# Designing a minibinder against a DUF3990 domain-containing protein from Veillonellaceae

Target sequence: MIEYGYHGTSMESAASILESGIMKRSEGYDEWLGKGIYFFYNQKDAEWWCQQRAYPSPAILYADFNFINKVINLVYDYNDQEKFKEYCSAVKEKSEKLPGGKRRRNYMQLAINKLLYDAKKAEVFIDAIIAVFDENRKFWPKTGNFVVKFPILIGQIQICIFNSETINNLKIINEEA

Starting minibinder: MEAIERLIDEYLNNSDMSFEEFEERLFELAAETAASGESGYSAEEMAEMAKEWIAIAKELHDWIYGN

The two are predicted to dock like this:
């Protein structure tokens, strides 16, 4: 089970979070897994996020998670993956005639919204969703002038926390200066 | 057309946006798009297209959020 993660932010925001104990829902990649608090499983991805946001004083927060209720695991849970695919198919079918639907519409986000609504209606409490953010490029190791294609795609594992009470032991980790 | 696409996405991702607000804003954008001449559609054609898009978006929004 994924039990910890890293949050990339500004040093100012990190200090405020530690003082208050309150994490606000982040922007950027937020909302594609629903409205929650977003973490990366790999510290390098949180560092990448800080670079994308161009924080002048970047900070990485570490936390561990004590999940109590359901975690939807789209990384390796077969049943969760199959159910998500069904939701994606339904959204795609229903939205196909909308303008920009195929090109600019993130039907995965709508599928997540519907999935979360159904869970709420059924009184199934969801603590988090864990998924792999789709990488647009495969990483090819390079040996001299030769590029070897490797068949395994490595994406960014993102953790969207809906139940903030599961977030524990928040701390700023010391990034080597 | 990008403004229309963004408004539809905003509505579909927001359980709190009222249908009446969405409908009014989409018809306004359709009229603006037709008036610009960039779409190549008449104002009547854009209004009919917007009507269809509004109906689809409402059905999808209702399905997602339980109305």
């Amino acid at each position: 089970m994924i039990e910890y993660g890293y949050h990339g932010t500004s040093m100012e925001s990190a200090a405020s979070i530690l003082e208050s104990g309150i994490m606000k829902r982040s922007e950027g990649y937020d909302e594609w897994l629903g409205k929650g608090i977003y973490f990366f499983y790999n510290q390098k991805d949180a560092e990448w996020w800080c670079q994308q946001r161009a924080y002048p004083s970047p900070a990485i927060l570490y936390a561990d998670f004590n999940f109590i209720n359901k975690v939807i695991n789209l990384v390796y849970d077969y049943n969760d993956q199959e159910k998500f695919k069904e939701y994606c198919s339904a959204v795609k079918e229903k939205s196909e005639k909308l303008p920009g639907g195929k090109r600019r519409r993130n039907y995965m986000q709508l599928a997540i919204n519907k999935l979360l609504y159904d869970a709420k209606k059924a009184e199934v409490f969801i603590d988090a969703i864990i998924a792999v953010f789709d990488e647009n490029r495969k990483f090819w190791p390079k040996t001299g002038n030769f590029v070897v294609k490797f068949p395994i795609l490595i994406g960014q594992i993102q953790i969207c926390i809906f139940n903030s009470e599961t977030i524990n032991n928040l701390k700023i980790i010391n990034e080597e200066a | 057309m990008e403004a229309i696409e963004r408004l539809i996405d905003e509505y579909l991702n927001n359980s709190d946006m009222s249908f009446e607000e969405f409908e009014e804003r989409l018809f306004e954008l359709a009229a603006e798009t037709a008036a610009s001449g960039e779409s190549g559609y008449s104002a009547e054609e854009m209004a009919e297209m917007a009507k269809e898009w509004i109906a689809i978006a409402k059905e999808l929004h209702d399905w997602i959020y339980g109305n």

All structures and binding effects described here are computed, not measured.

## Round 1: p.Met1Phe + p.Leu12Ala + p.Ile56Met

These mutations are expected to reduce affinity, so the parent stays. Ala12 in helix 1 still meets the target's Leu110, and Met56 in helix 3 the target's Leu98, but the binder's Trp53 loses Leu98. Phe1 makes no lasting contact. Alanine offers less nonpolar surface than leucine, so thinner packing may be the cost.

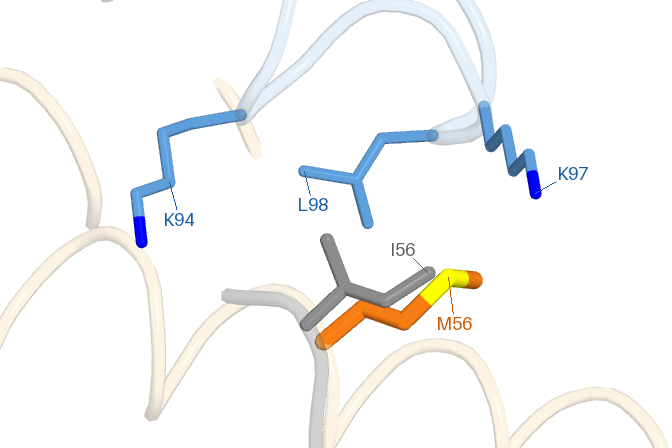
p.Ile56Met near target Lys94, Lys97 and Leu98, with the old side chain gray, the new one orange and target residues blue. These views use one predicted model apiece and draw its polar contacts as dashes; the discussion ignores those that don't recur across predictions.

## Round 2: p.Leu29Val + p.Tyr41Leu + p.Leu60Ile

Predicted affinity hardly moves, and the parent is kept. Binder positions 29 and 41 lie off the interface, while Ile60 in helix 3 rests against the target's Lys94 and Ser95, as the similarly sized leucine did. The binder's Tyr65 stops packing against target Asn113.

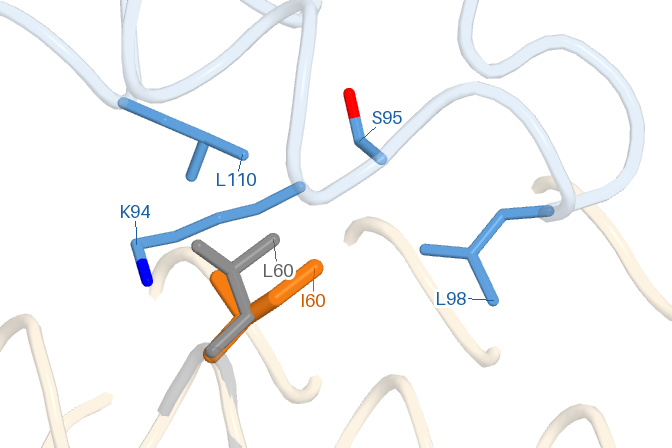
p.Leu60Ile among target Lys94, Ser95, Leu98 and Leu110.

## Round 3: p.Asn13Gly + p.Trp53Phe + p.Ile64Met + p.Gly66Ile

No real change in affinity is expected, and none of these is kept. Gly13 gives up hydrogen bonds to the target's Gln109 and Asn113, while Phe53 preserves aromatic packing on its Leu98 and Pro99. The binder shifts: Met64 trades target Lys114 for Gln109, and Ile66 settles against Tyr117. Gains and losses may cancel.

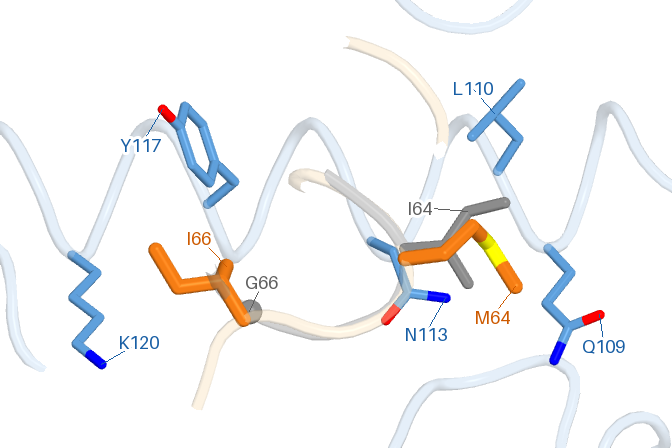
p.Ile64Met and p.Gly66Ile near target Gln109, Asn113 and Tyr117, with the old binder laid onto the new pose.

## Round 4: p.Asn13Gln + p.Glu52Gln + p.Ile64Lys

The parent stays, as this variant is expected to bind about equally well. The pose moves, and Gln13 and Lys64 both reach the target's Tyr29, the lysine hydrogen-bonding to its backbone. That may offset Lys64 leaving target Leu110 and Lys114. Gln52 has no stable contact.

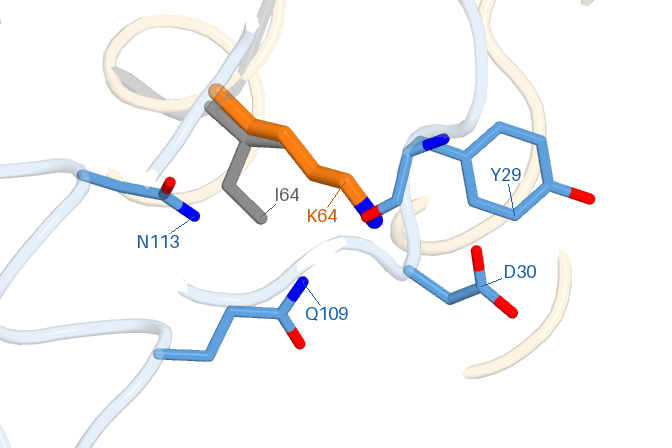
p.Ile64Lys near target Tyr29, Gln109 and Asn113, with the old binder laid onto the new pose.

## Round 5: p.Glu2Ser + p.Asn13Leu + p.Trp63Ala + p.Tyr65Met

This set is expected to reduce affinity sharply and is dropped. The binder's Trp63, in helix 3, covered the target's Ala90, Val91, Lys94 and Lys114; alanine only grazes Lys114. Leu13 and Met65 both forfeit hydrogen bonds to target Asn113, and position 2 stays off the interface. Losing two aromatic rings is a plausible cause.

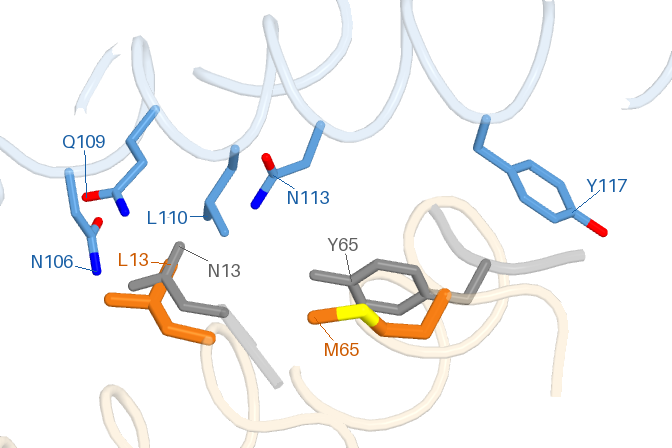
p.Asn13Leu and p.Tyr65Met near target Gln109, Leu110, Asn113 and Tyr117.

## Round 6: p.Ser15Pro + p.Leu29Val + p.Leu60Ile

Together these are expected to enhance affinity, and all three enter the new parent. In the loop after helix 1, serine had no steady partner, but Pro15 packs against the target's Tyr117, as the binder's Tyr65 now does too. Proline stiffens loops and sits well on aromatic rings. Val29 and Ile60 keep their predecessors' roles and were part of a neutral set in round 2, which points to Pro15 without isolating it.

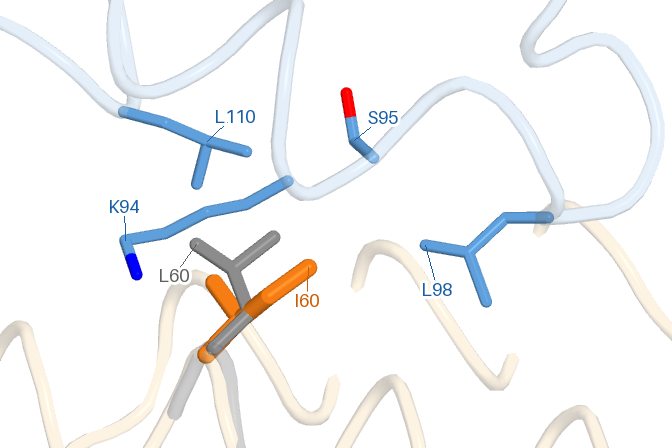
p.Leu60Ile beside target Lys94, Ser95, Leu98 and Leu110.

## Round 7: p.Ile8Val + p.Asn13Asp + p.Ile56Val + p.Tyr65Arg

A large drop in predicted affinity leaves the parent in place. Both valines keep their partners, including the target's Leu98, with one carbon fewer. Asp13, whose charged side chain cannot donate hydrogen bonds, loses those to target Gln109 and Asn113. Arg65 retains target Tyr117 but not Asn113, and the binder's Pro15 leaves Tyr117.

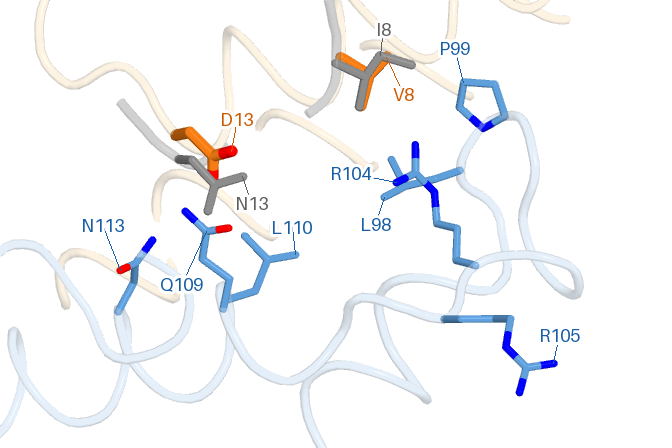
p.Asn13Asp and p.Ile8Val near target Leu98, Pro99, Gln109 and Asn113.

## Round 8: p.Asp9His + p.Glu59Arg + p.Ile64Glu + p.Tyr65Ala

Affinity is expected to fall steeply, so these are discarded. Glu64 only skims the target's Leu110, Asn113 and Lys114, where isoleucine fitted snugly. Ala65 makes a backbone hydrogen bond to target Tyr117, but the ring packing is gone, as is Pro15's. These losses seem to outweigh His9's new contacts with target Tyr29, Asn106 and Gln109. Arg59 finds no partner.

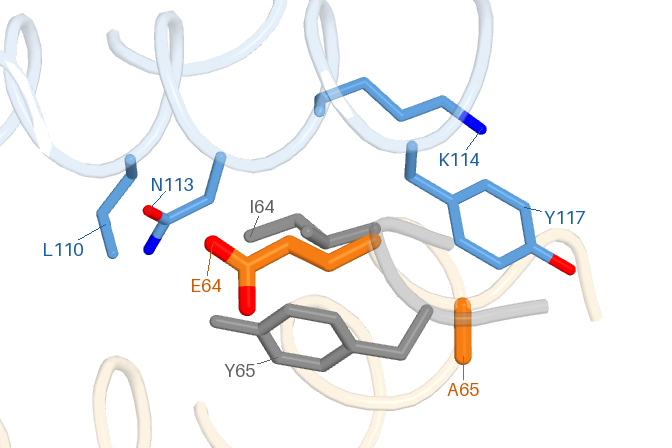
p.Ile64Glu and p.Tyr65Ala near target Leu110, Asn113, Lys114 and Tyr117.

## Round 9: p.Asp9Ile + p.Leu12Phe + p.Glu59Trp + p.Ile64Leu

The combination is expected to reduce affinity and is not kept. Ile9 gains the target's Asn106, Trp59 gains its Lys94, and Phe12 holds its Leu110 while adding a backbone hydrogen bond to Asn113. However, Leu64 loses Leu110, and the binder's Pro15, Ile60 and Trp63 each lose a partner. The added bulk may disturb the existing fit.

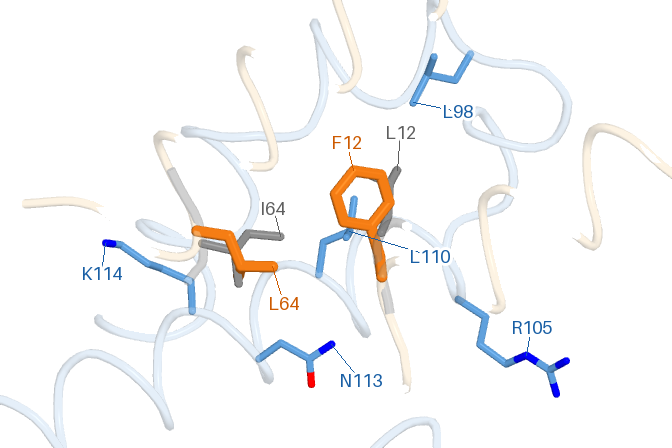
p.Ile64Leu and p.Leu12Phe around target Leu110, Asn113 and Lys114.

## Round 10: p.Tyr41Leu + p.Asp62Ser + p.Gly66Asp

Expected affinity is about level, and the parent stands. Binder positions 41 and 62 have no lasting target contact. At the end of helix 3, Asp66 forms a backbone hydrogen bond with the target's Lys121, which glycine only brushed, to no evident benefit.

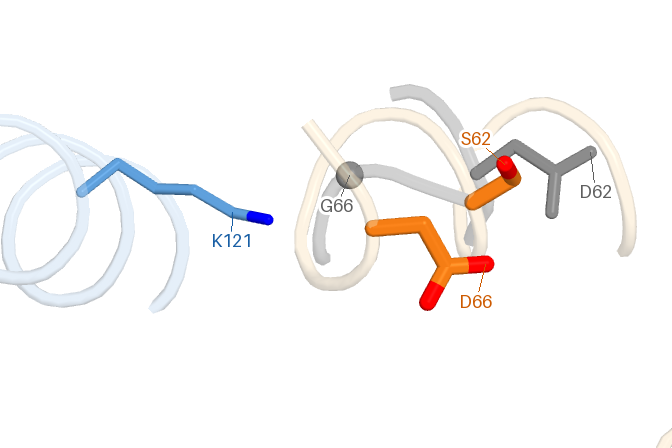
p.Gly66Asp and p.Asp62Ser with target Lys121.

## Round 11: p.Met1Leu + p.Glu5Asp + p.Ile8Val + p.Tyr65Asn

These are expected to reduce affinity greatly, and the parent is retained. In helix 1, Asp5 forms salt bridges with the target's Arg103 and Arg104, but neither it nor Val8 packs on target Pro99 any longer, and Leu1 is out of contact. Asn65 loses target Asn113 and scarcely reaches Tyr117, which Pro15 also leaves. Charge pairing apparently cannot replace this much packing.

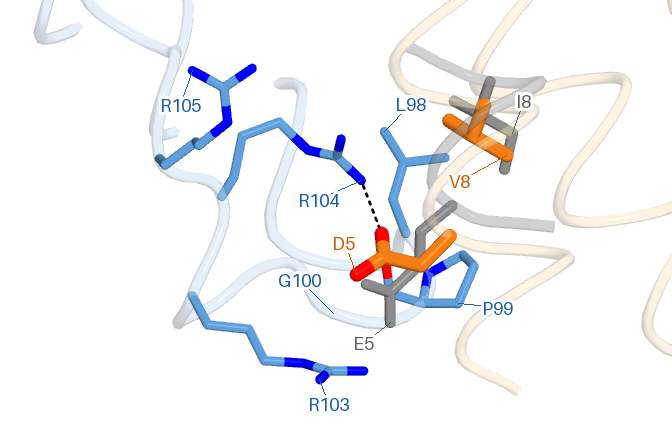
p.Glu5Asp and p.Ile8Val near target Leu98, Pro99, Arg103 and Arg104.

## Round 12: p.Ile8Phe + p.Asp9Arg + p.Pro15Glu + p.Trp63Tyr

With predicted affinity essentially unchanged, the parent carries on. Tyr63 keeps tryptophan's contacts apart from the target's Lys94, suggesting that another aromatic ring can serve. Phe8 still covers target Leu98 and Pro99. Glu15 holds target Tyr117 and pairs with Lys120, so proline is not the only option there. Arg9 hydrogen-bonds to target Tyr29, Asn106 and Gln109, but sits near the like charge of Arg105.

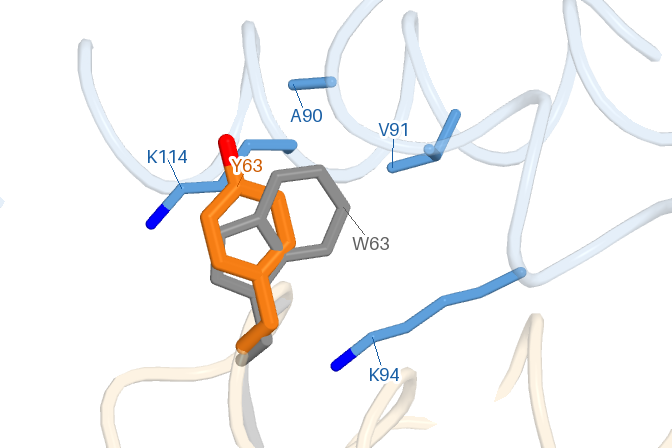
p.Trp63Tyr beside target Ala90, Val91, Lys94 and Lys114.

## Round 13: p.Met1Phe + p.Asn13Leu + p.Ile60Gln + p.Gly66Trp

Lower affinity is expected, so this variant is set aside. Leu13 exchanges its hydrogen bonds for packing on the target's Asn106, Gln109 and Leu110. Gln60 does the reverse at target Ser95, placing a polar group in a rather nonpolar spot. Phe1 and Trp66 add almost no contact, and the binder's Trp53 loses target Leu98, as in round 1.

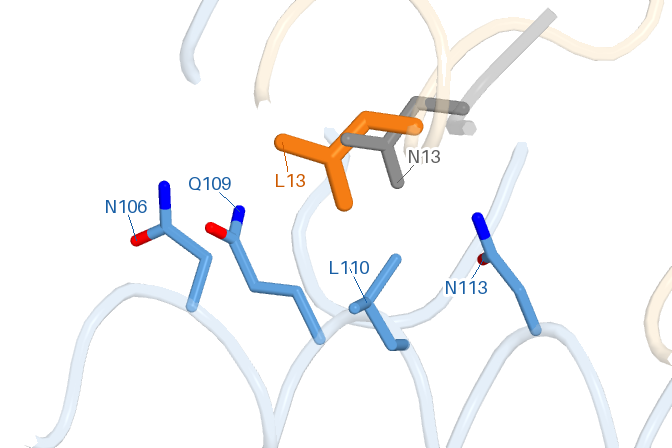
p.Asn13Leu among target Asn106, Gln109, Leu110 and Asn113.

## Round 14: p.Phe19Asp + p.Met49Lys + p.Asp62Ser

The expected effect on affinity is negligible, and the parent remains. None of these binder positions steadily touches the target, before or after. Small gains elsewhere, including a salt bridge from the binder's Asp9 to target Arg103, bring no clear advantage.

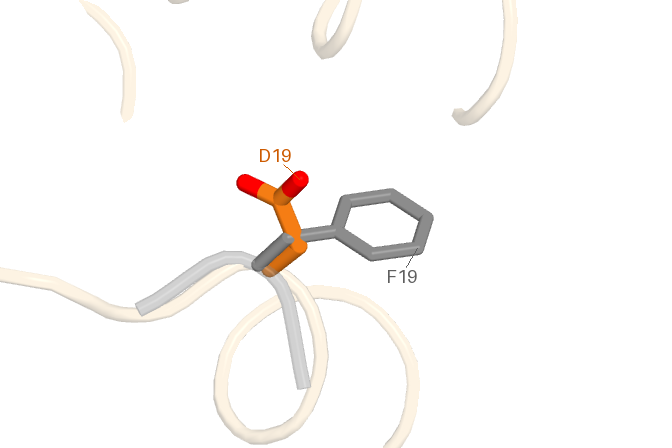
p.Phe19Asp, with no target residue close enough to draw.

## Round 15: p.Ile8Trp + p.Asp9Glu + p.Trp63Gln

Predicted affinity falls heavily, and the set is dropped. The complex cannot be modelled reliably, so the new contacts are unknown. Gln63 removes the ring that covered the target's Ala90 and Val91, and Trp8 might crowd its Leu98 and Pro99, but both explanations are conjecture.

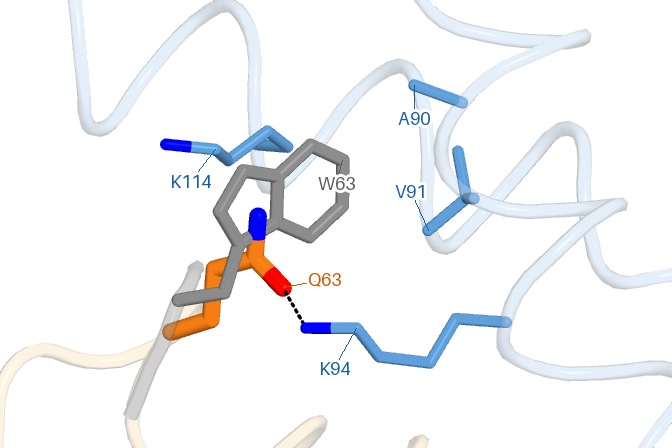
p.Trp63Gln with target Ala90, Val91, Lys94 and Lys114.

## Round 16: p.Ile4Met + p.Trp63Asp + p.Ile64Phe

Here the mutations are expected to reduce affinity markedly, leaving the parent unchanged. Short, charged Asp63 holds none of tryptophan's contacts. Phe64 takes over the target's Val91 and Lys114 but abandons Leu110 and Asn113, so it seems to fill one gap by opening another. Met4 is out of contact, and the binder's Asn13 and Tyr65 each lose a hydrogen bond.

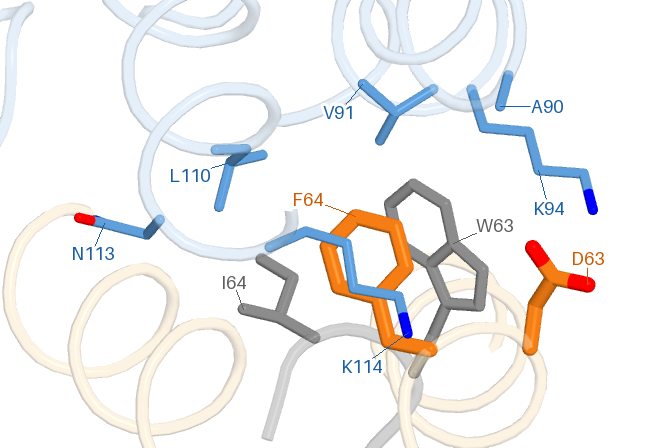
p.Ile64Phe and p.Trp63Asp near target Val91, Leu110, Asn113 and Lys114.

## Round 17: p.Glu2Lys + p.Phe19Asp + p.Leu26Met + p.Gly66Asp

This set is expected to enhance affinity and becomes the parent. Lys2, along with Asp19 and Met26 in helix 2, has no steady target contact, and Asp66 only grazes the target's Lys121. Elsewhere, the binder's Leu12 gains a backbone hydrogen bond to target Asn113 while Tyr65 loses its own bond to that residue, and Ile56 replaces Trp63 against target Lys94. The contacts do not explain the improvement.

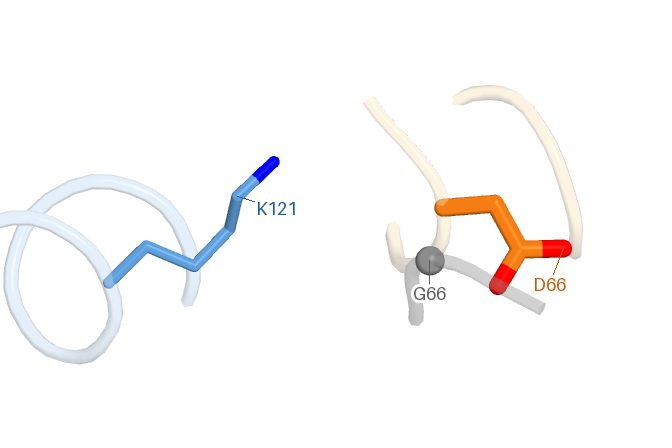
p.Gly66Asp beside target Lys121.

## The final design

The best design carries the mutations of rounds 6 and 17. Its interface is modelled with confidence, and its predicted affinity is far higher than the starting design's.

Final sequence: MKAIERLIDEYLNNPDMSDEEFEERMFEVAAETAASGESGYSAEEMAEMAKEWIAIAKEIHDWIYDN

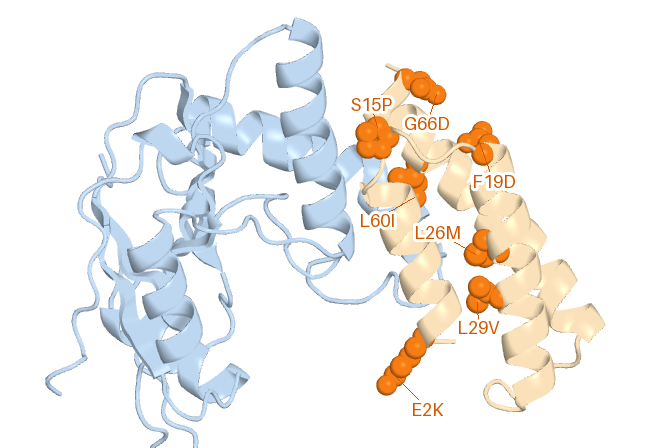
The whole final complex, with the target pale blue, the binder pale orange and side chains that differ from the start as orange spheres.

## What this target wants from a binder

Since mutations always came in groups, these preferences are inferred. The predictions favor aromatic rings at the end of helix 3. The binder's Trp63 covers the target's Tyr87, Ala90, Val91 and Lys114; tyrosine is tolerated there, whereas every set with alanine, glutamine or aspartate fares far worse. So does every set replacing Tyr65, which shares target Tyr117 with Pro15.

They also favor nonpolar packing along the interface: binder Ile8, Trp53 and Ile56 around target Leu98, and Leu12, Ile60 and Ile64 around target Leu110. Phenylalanine appears acceptable at 8 and 53. Methionine or lysine at 64 breaks even, but with a shifted pose.

Polar residues complete the modelled interface, with binder Glu5 and Asp9 pairing with target Arg103, Glu59 with Lys94, and Asn13 hydrogen-bonding to Gln109 and Asn113. Position 13 has some latitude, as glycine and glutamine appear in neutral sets, though leucine and aspartate appear only in losing ones.

The predictions argue against stripping the rings from 63 and 65, shrinking the side chains at 8 and 12, or giving up established packing for extra salt bridges or bulk.